Side-chain swaps in a minibinder against a Rhizobium nucleoside kinase

Target, the nucleoside kinase: MGKRNYLIEGVSGSGKTSVATELQRRGYHALHGDRELAYKGDPLTGRPLDFSMLDPSMLDSALGHHHHIWDVEKVKSLLADKGHRLSFFCGGCRNFHSFIKLFDEVFVLDVDIDTLKRRLSERPQDEFGGKPDEQEFVLKLHGTKEEMPGNATIIDATAPLVSVVDDILSRCDPGGHNMR

Starting binder, 71 residues: GPLTPRQQEHEQSLDDLVGYFGPLFPELYALRKRARQAGDTRLAREAQEAIKQAKRDYLATFEAIEAKFAN

Structure prediction before any mutation:
């Protein structure tokens, strides 16, 4: 990934995918971690879990969220590759403790509850947070502030997307905008 | 390289941990879901407390394994 690497975390609906896409549009190297690194597994050991044998009635949002983890060896391999100046890992996982110290800085996207409700209501039902039970789960998770990195820089993600990305870049690339 | 006997014991302990708790979580979450759908607030609260206790027991067991195999 980059010589410097940044993690962008937040609850579903906080804007992680939009931030990653905007960073890419601006020519920055950014990874959609939930698409490229995630699998269902045990958050403490990393052992894969096979939910294909479960009766579909046993599946729920909290179960899926609890087991949503990143491939630690793949994260470490990507971080060892210094092909870019700056790289962003955008997404959330339950096992971030296993690798979070390898990042130069961690950002957490924070939104007020009303903005989160609105953004969740606009999500496609095939994305996590799009179904009503998933929305209820995410809102409870937001209210408890559990499972977020504790030693992280908080970004006001209620602001417009352009401003959110400007804020992130002002902190990690303050003098180096190659905007031309 | 091949694992040492101690490393093999550590891996087996982690496999046993996941083998015990892995199937437990789907059952507990499903119980809570069914209780909520049925409007059974007492059972839903009991299932939620069982989930919390299972998470505590799982973390404590994991930490004990890691402490046993720390050099």
């Amino acid at each position: 990934m980059g010589k410097r690497n940044y993690l962008i975390e937040g609850v579903s609906g906080s804007g992680k995918t939009s931030v990653a896409t905007e960073l890419q549009r601006r020519g920055y190297h950014a990874l959609h971690g939930d698409r490229e690194l995630a699998y269902k597994g045990d958050p403490l050991t990393g052992r894969p879990l096979d939910f294909s044998m479960l009766d579909p009635s046993m599946l729920d949002s909290a179960l899926g969220h609890h087991h949503h983890i990143w491939d630690v060896e793949k994260v470490k391999s990507l971080l060892a590759d210094k092909g870019h100046r700056l790289s962003f890992f955008c997404g959330g996982c339950r096992n971030f403790h296993s690798f979070i110290k390898l990042f130069d800085e961690v950002f957490v996207l924070d939104v007020d509850i009303d903005t989160l409700k609105r953004r969740l209501s606009e999500r496609p039902q095939d994305e996590f947070g799009g179904k009503p039970d998933e929305q209820e789960f995410v809102l409870k998770l937001h209210g408890t502030k559990e499972e977020m990195p504790g030693n992280a820089t908080i970004i006001d993600a209620t602001a417009p997307l352009v401003s959110v990305v400007d804020d992130i870049l002002s902190r990690c690339d303050p003098g180096g905008h190659n905007m031309r | 390289g091949p694992l040492t006997p101690r490393q093999q014991e550590h891996e087996q302990s982690l496999d046993d941990l996941v083998g015990y708790f892995g199937p437990l979580f789907p059952e507990l979450y499903a119980l809570r879901k069914r209780a909520r759908q049925a409007g059974d607030t007492r059972l839903a609260r009991e299932a939620q407390e069982a989930i919390k206790q299972a998470k505590r027991d799982y973390l404590a067991t994991f930490e004990a394994i890691e402490a046993k195999f720390a050099n």

The site on the target combines a loop, carrying Asp42, Leu44, Thr45 and Arg47, with a partly helical stretch that includes Leu54, Met58, Leu63 and His66. The binder's first helix spans both regions, and its second helix lies against target Asp42, Leu44, Thr45 and His66. All structures and binding effects here are computed predictions, and experiments might show something different.

Each mutant is made from the current lead, the best design so far, and compared with it. The starting binder is the first lead.

1. Problem: Binder Pro26, in the first helix, rests against target Leu54 and Leu63. What does Pro26Arg do? Solution: Predicted binding is about the same, and the swap is not kept. The binder adopts a different pose, with Arg26 hydrogen-bonding to the backbone of target Met53. The new arrangement may make up for the nonpolar contacts that proline provides.

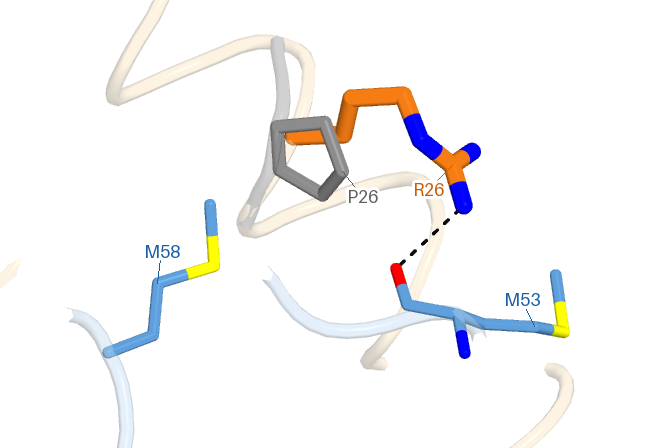
Pro26Arg with target Met53 and Met58, showing the old side chain in gray, the new one in orange and target residues in blue. Each close-up shows one of several predicted models, with close polar atoms joined by dashes; some don't hold up in repeat predictions, and the text doesn't count them.

2. Problem: Binder Pro26 touches target Leu54 and Leu63, Ala30 meets target Met58, and second-helix Phe62 covers target Leu44 and Thr45. How does Pro26Phe/Ala30Phe/Phe62Ile fare? Solution: The predicted loss is large, so the current lead stays. No reliable pose emerges. Two new rings a helical turn apart may crowd the surface around target Met58, but no single swap can be blamed.

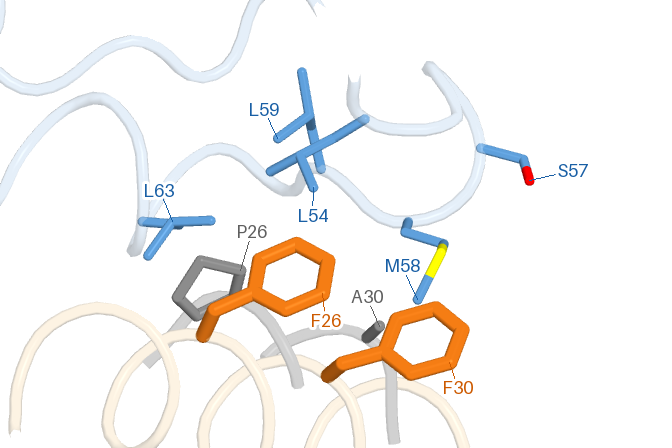
Pro26Phe/Ala30Phe with target Leu54, Met58 and Leu63.

3. Problem: Asp15, in the binder's first helix, forms a salt bridge with target Arg47. What follows from Asp15Ser? Solution: This swap is predicted to weaken binding greatly and is dropped. The binder can no longer be placed with confidence. Serine is shorter and uncharged, which suggests that this charge pair helps anchor the helix to the loop.

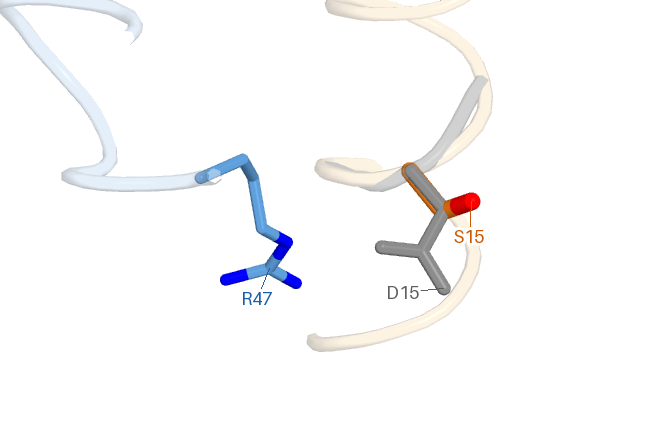
Asp15Ser with target Arg47.

4. Problem: Val18, in the binder's first helix, sits against target Asp42, Thr45 and Arg47. What is the effect of Val18Ser? Solution: A predicted gain makes this mutant the current lead. Ser18 hydrogen-bonds to target Asp42 and Thr45 while still touching Arg47, so a small hydroxyl seems to suit these polar neighbors. Binder Tyr58 also gains a hydrogen bond to the backbone of target Leu44, while Phe62 loses contact with target Thr45.

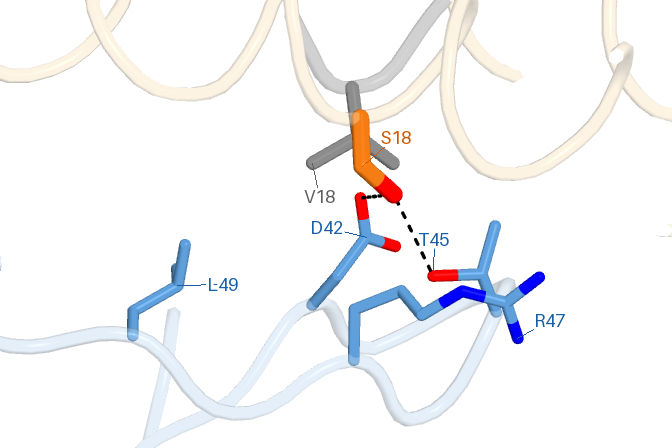
Val18Ser with target Asp42, Thr45 and Arg47.

5. Problem: In the binder's first helix, Ser18 bonds to target Asp42 and Thr45, Gly22 has no steady partner, and Glu27 grazes target Met58. What happens with Ser18Val/Gly22Ser/Glu27Leu? Solution: The set is predicted to strengthen binding and becomes the current lead. Val18 resumes its earlier contacts, Ser22 meets target Leu49, Leu27 lies against target Met58, and Pro26 picks up target Phe51. Broader packing may outweigh the lost hydrogen bonds, though each swap's share is unknown.

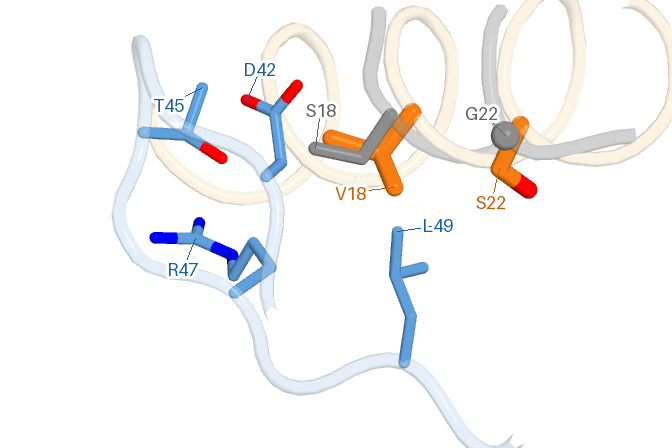
Ser18Val/Gly22Ser with target Asp42, Thr45, Arg47 and Leu49.

6. Problem: Binder Phe62 lies over target Leu44 and Thr45. Does Phe62Tyr make a difference? Solution: Predicted binding hardly moves, and phenylalanine stays. Tyrosine covers the same two residues, so the ring probably does the work and the hydroxyl adds little.

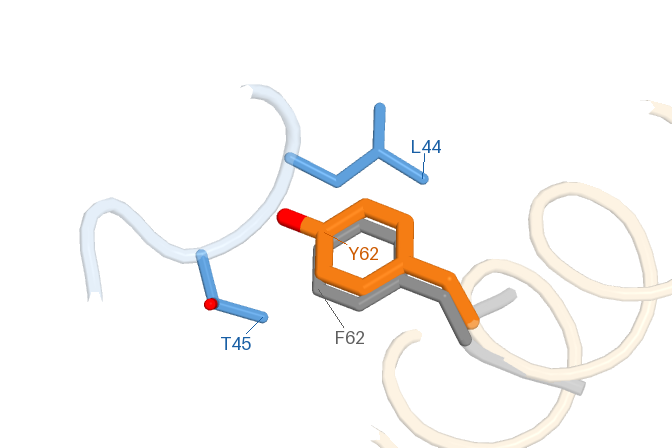
Phe62Tyr with target Leu44 and Thr45.

7. Problem: Tyr58, in the binder's second helix, hydrogen-bonds to target Asp42 and leans on both Asp42 and Leu44. What does Tyr58His do? Solution: It brings a large predicted gain and is carried into the current lead. His58 keeps the hydrogen bond and nestles against target Pro43 and Leu44. Binder Phe25 gains contact with target His66 and His67, while Pro26 leaves target Phe51. The smaller ring may fit the loop more comfortably, letting the first helix settle too.

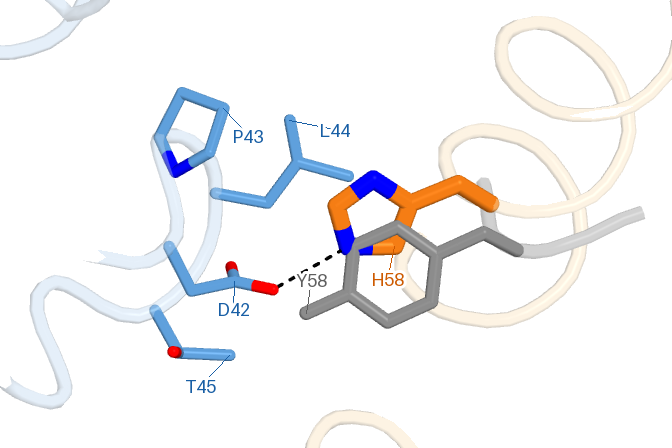
Tyr58His with target Asp42, Pro43 and Leu44.

8. Problem: Binder Pro26 contacts target Leu54 and Leu63, Leu27 now only brushes target Met58, and Phe62 covers target Leu44 and Thr45. How does Pro26Ile/Leu27Lys/Phe62Tyr compare? Solution: The prediction is about level, so the current lead stands. Ile26 adds target Phe51 and Met58 to proline's contacts, Lys27 has no steady partner, and Tyr62 hydrogen-bonds to the backbone of target Leu44. The contacts do not explain why these additions bring no benefit.

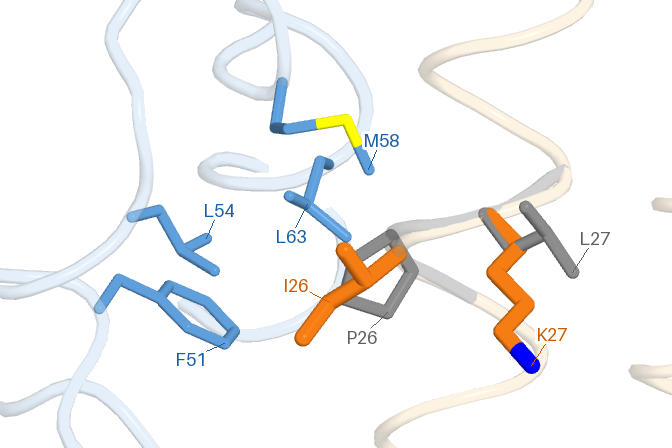
Pro26Ile/Leu27Lys with target Phe51, Leu54, Met58 and Leu63.

9. Problem: Binder Leu17, in the first helix, grazes target Thr45. In the second, Lys55 touches target His66 and pairs with Glu147, while binder Leu59 meets target Leu44. What comes of Leu17Pro/Lys55Tyr/Leu59Gln? Solution: Binding is predicted to weaken sharply, and the swaps are discarded. There is no dependable pose to inspect. Proline may distort the helix here, and tyrosine cannot keep the salt bridge, but their effects cannot be separated from that of Gln59.

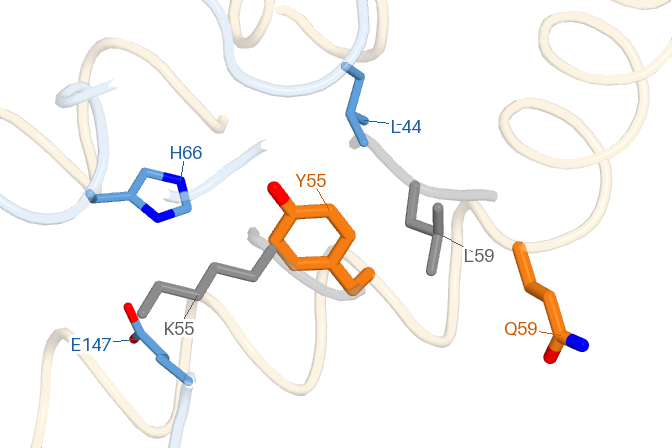
Lys55Tyr/Leu59Gln with target Leu44, His66 and Glu147.

10. Problem: Binder Leu27 brushes target Met58, while Leu59 and Phe62 share target Leu44, with Phe62 also reaching target Thr45. What about Leu27Arg/Leu59Phe/Phe62Met? Solution: No clear change in binding is predicted, and the current lead remains. Arg27 finds no lasting contact, while Phe59 and Met62 keep their predecessors' partners. This patch of the loop appears to accept several nonpolar shapes.

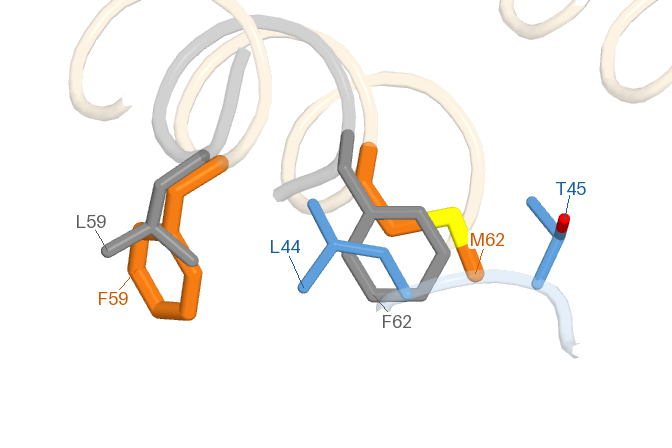
Leu59Phe/Phe62Met with target Leu44 and Thr45.

11. Problem: Arg36, in the binder's first helix, lies near target Lys140, another positive residue. What does Arg36Lys change? Solution: Predicted binding holds steady, and arginine stays. Lysine puts the same charge near Lys140, so any repulsion probably persists.

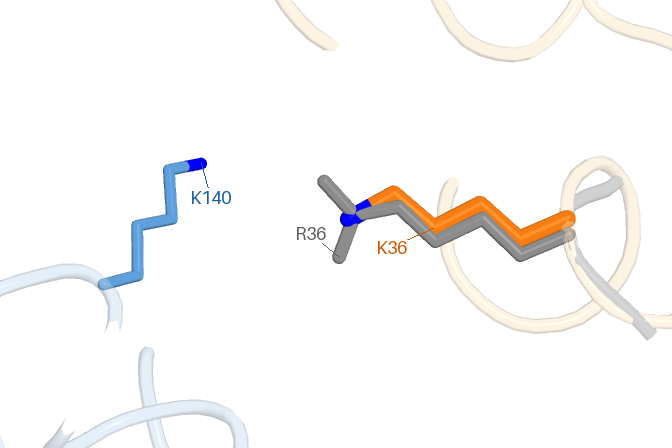
Arg36Lys with target Lys140.

12. Problem: Leu14, in the binder's first helix, rests on target Thr45 and Arg47. How does Leu14Ile fare? Solution: The swap is predicted to be roughly neutral and is not adopted. Isoleucine keeps both contacts, as its similar size and nonpolar character would suggest. Binder Glu11 loses its backbone hydrogen bond to target Arg47, apparently at little cost.

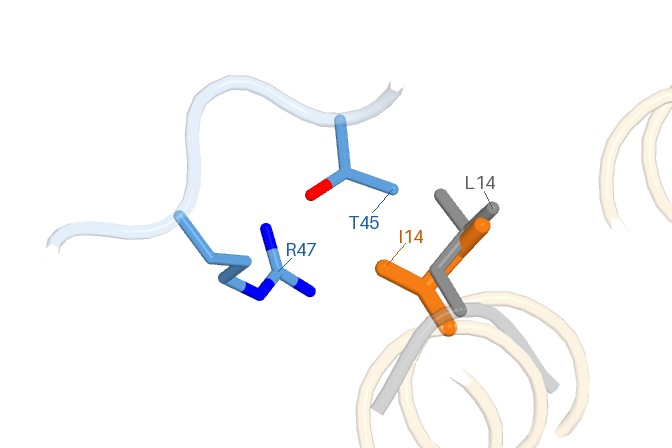
Leu14Ile with target Thr45 and Arg47.

13. Problem: Along the binder's first helix, Glu11 pairs with target Arg47, Phe25 touches target His66 and His67, and Tyr29 lies on target Asp60, Ala62 and Leu63. What does Glu11Tyr/Phe25Leu/Tyr29Gln do? Solution: A large predicted loss leaves the current lead in place. In a different pose, Tyr11 bonds to the backbone of target Asp50 and meets Phe51, Leu54 and Leu63. Binder Leu25 and Gln29 merely skim target Leu44 and His97, respectively. Changing three spread-out contacts at once may undo the original alignment.

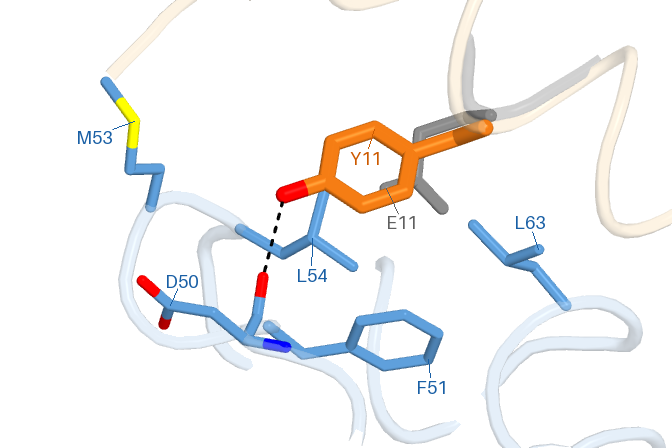
Glu11Tyr with target Asp50, Phe51, Leu54 and Leu63.

14. Problem: The ring of binder Tyr29 lies across target Asp60, Ala62 and Leu63. What is the effect of Tyr29Asn? Solution: Modelled binding is much as before, and tyrosine is retained. Asn29 hydrogen-bonds to target Asp60 and the backbone of Met58. These polar contacts plausibly compensate for the missing ring.

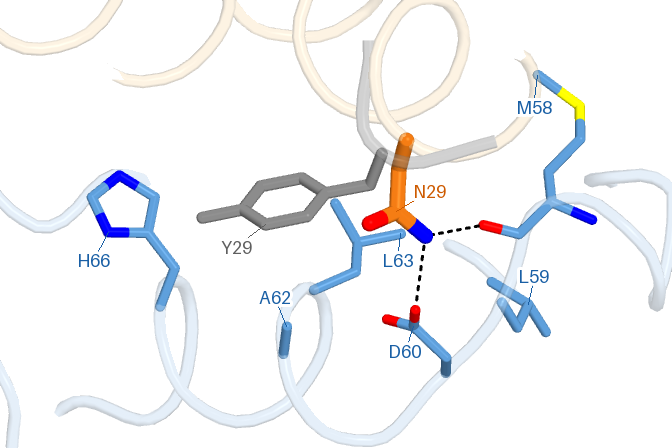
Tyr29Asn with target Met58, Asp60, Ala62 and Leu63.

15. Problem: Binder Asp16 and Ala54, in the first and second helices respectively, make no steady target contact, while Leu59 touches target Leu44. What follows from Asp16Pro/Ala54Ser/Leu59Arg? Solution: Predicted binding is essentially unchanged, and nothing is carried forward. Pro16 and Ser54 remain without partners, and Arg59 still meets target Leu44, perhaps through its hydrocarbon stem. Binder Leu14 loses target Arg47 and Val18 loses target Asp42. Proline often disrupts helices, yet seems tolerated here.

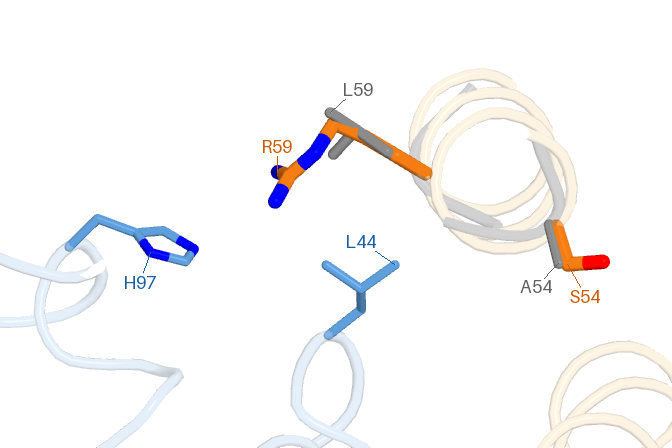
Ala54Ser/Leu59Arg with target Leu44 and His97.

16. Problem: Binder Glu11 forms a salt bridge with target Arg47, Phe25 contacts target His66 and His67, and first-helix Arg34 grazes target Ser57. How does Glu11Met/Phe25Met/Arg34Gly compare? Solution: There is neither a clear predicted gain nor a loss, so the current lead stays. Met11 only brushes target Arg47, Met25 keeps target His67, and Gly34 has no steady contact. The salt bridge from binder Glu11 thus seems more dispensable than the one from Asp15.

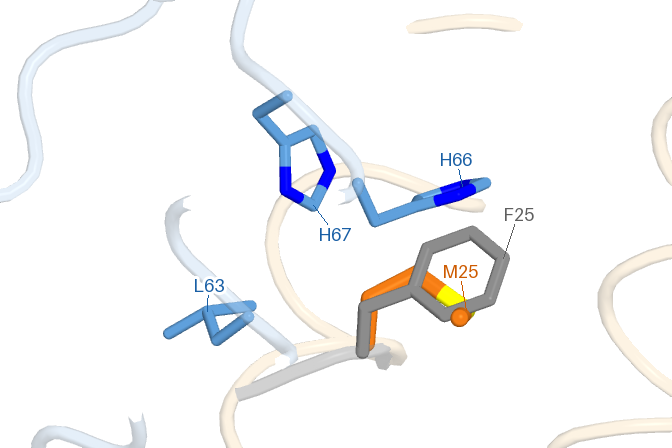
Phe25Met with target Leu63, His66 and His67.

17. Problem: In the binder's first helix, Ser22 meets target Leu49, Tyr29 covers target Asp60, Ala62 and Leu63, and Lys33 hydrogen-bonds to the backbone of target Leu59. What happens with Ser22Ala/Tyr29Asn/Lys33Ala? Solution: The combination is predicted to weaken binding greatly and is set aside. The pose shifts, all three new side chains make only glancing contacts, and binder Leu14 and Val18 leave target Thr45. Since Tyr29Asn alone is neutral, the cause probably involves one or both alanines, possibly together with the missing ring.

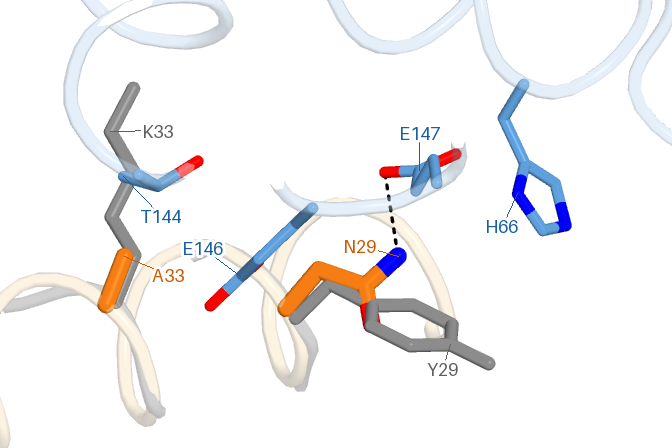
Tyr29Asn/Lys33Ala with target His66, Thr144, Glu146 and Glu147.

18. Problem: Binder Leu14 touches target Thr45 and Arg47, Ser22 meets target Leu49, and Leu59 rests on target Leu44. What does Leu14Gln/Ser22Asn/Leu59Ile do? Solution: Predicted binding is on a par with the current lead, which is kept. Gln14 stays against target Thr45 and hydrogen-bonds to Arg47, while binder Asn22 and Ile59 preserve the old contacts. Keeping these partners may matter more than the exact side chains.

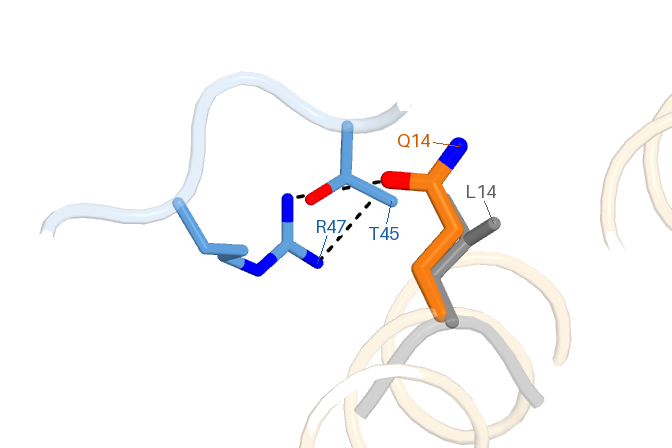
Leu14Gln with target Thr45 and Arg47.

The best design overall is mutant 7, which differs from the start by Gly22Ser/Glu27Leu/Tyr58His. It shows a large predicted gain over the starting binder, and its interface is modelled with confidence.

Final sequence: GPLTPRQQEHEQSLDDLVGYFSPLFPLLYALRKRARQAGDTRLAREAQEAIKQAKRDHLATFEAIEAKFAN

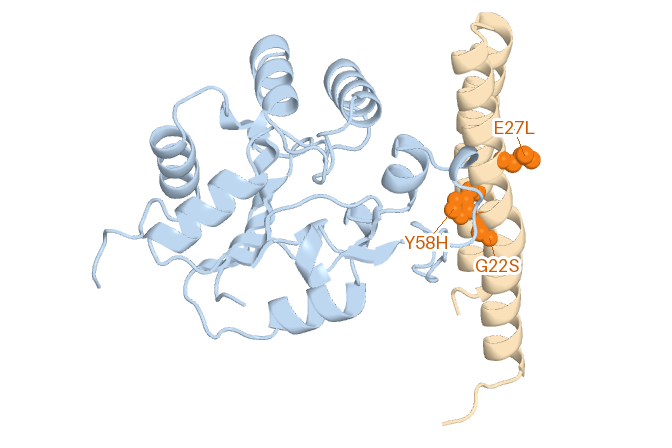
The final complex, with the target in pale blue, the binder in pale orange and side chains that differ from the start as orange spheres.

At the target's loop, the predictions favor aspartate at binder position 15 to pair with target Arg47, and histidine at 58 to bond with target Asp42 while fitting against Pro43 and Leu44. These positions have the strongest single-swap evidence. Binder position 18 suits a small side chain: serine beats valine in the starting design, although the best design has valine alongside Ser22 and Leu27, a pair favored only as part of a set. Positions 14, 59 and 62 accept several side chains long enough to reach the loop.

Across the rest of the site, the predictions favor nonpolar contact from binder positions 25, 26 and 30 to target Leu54, Met58, Leu63, His66 and His67. Binder position 29 can use either a tyrosine ring or asparagine's hydrogen bonds. Binder Lys33, which bonds to the target backbone, and Lys55, which pairs with target Glu147, seem worth keeping, though neither is tested alone.

The clearest thing to avoid is removing the charge of binder Asp15. Combined swaps also caution, less firmly, against bulky rings at both 26 and 30, proline at 17, and replacing Tyr29 together with other contact residues of the first helix.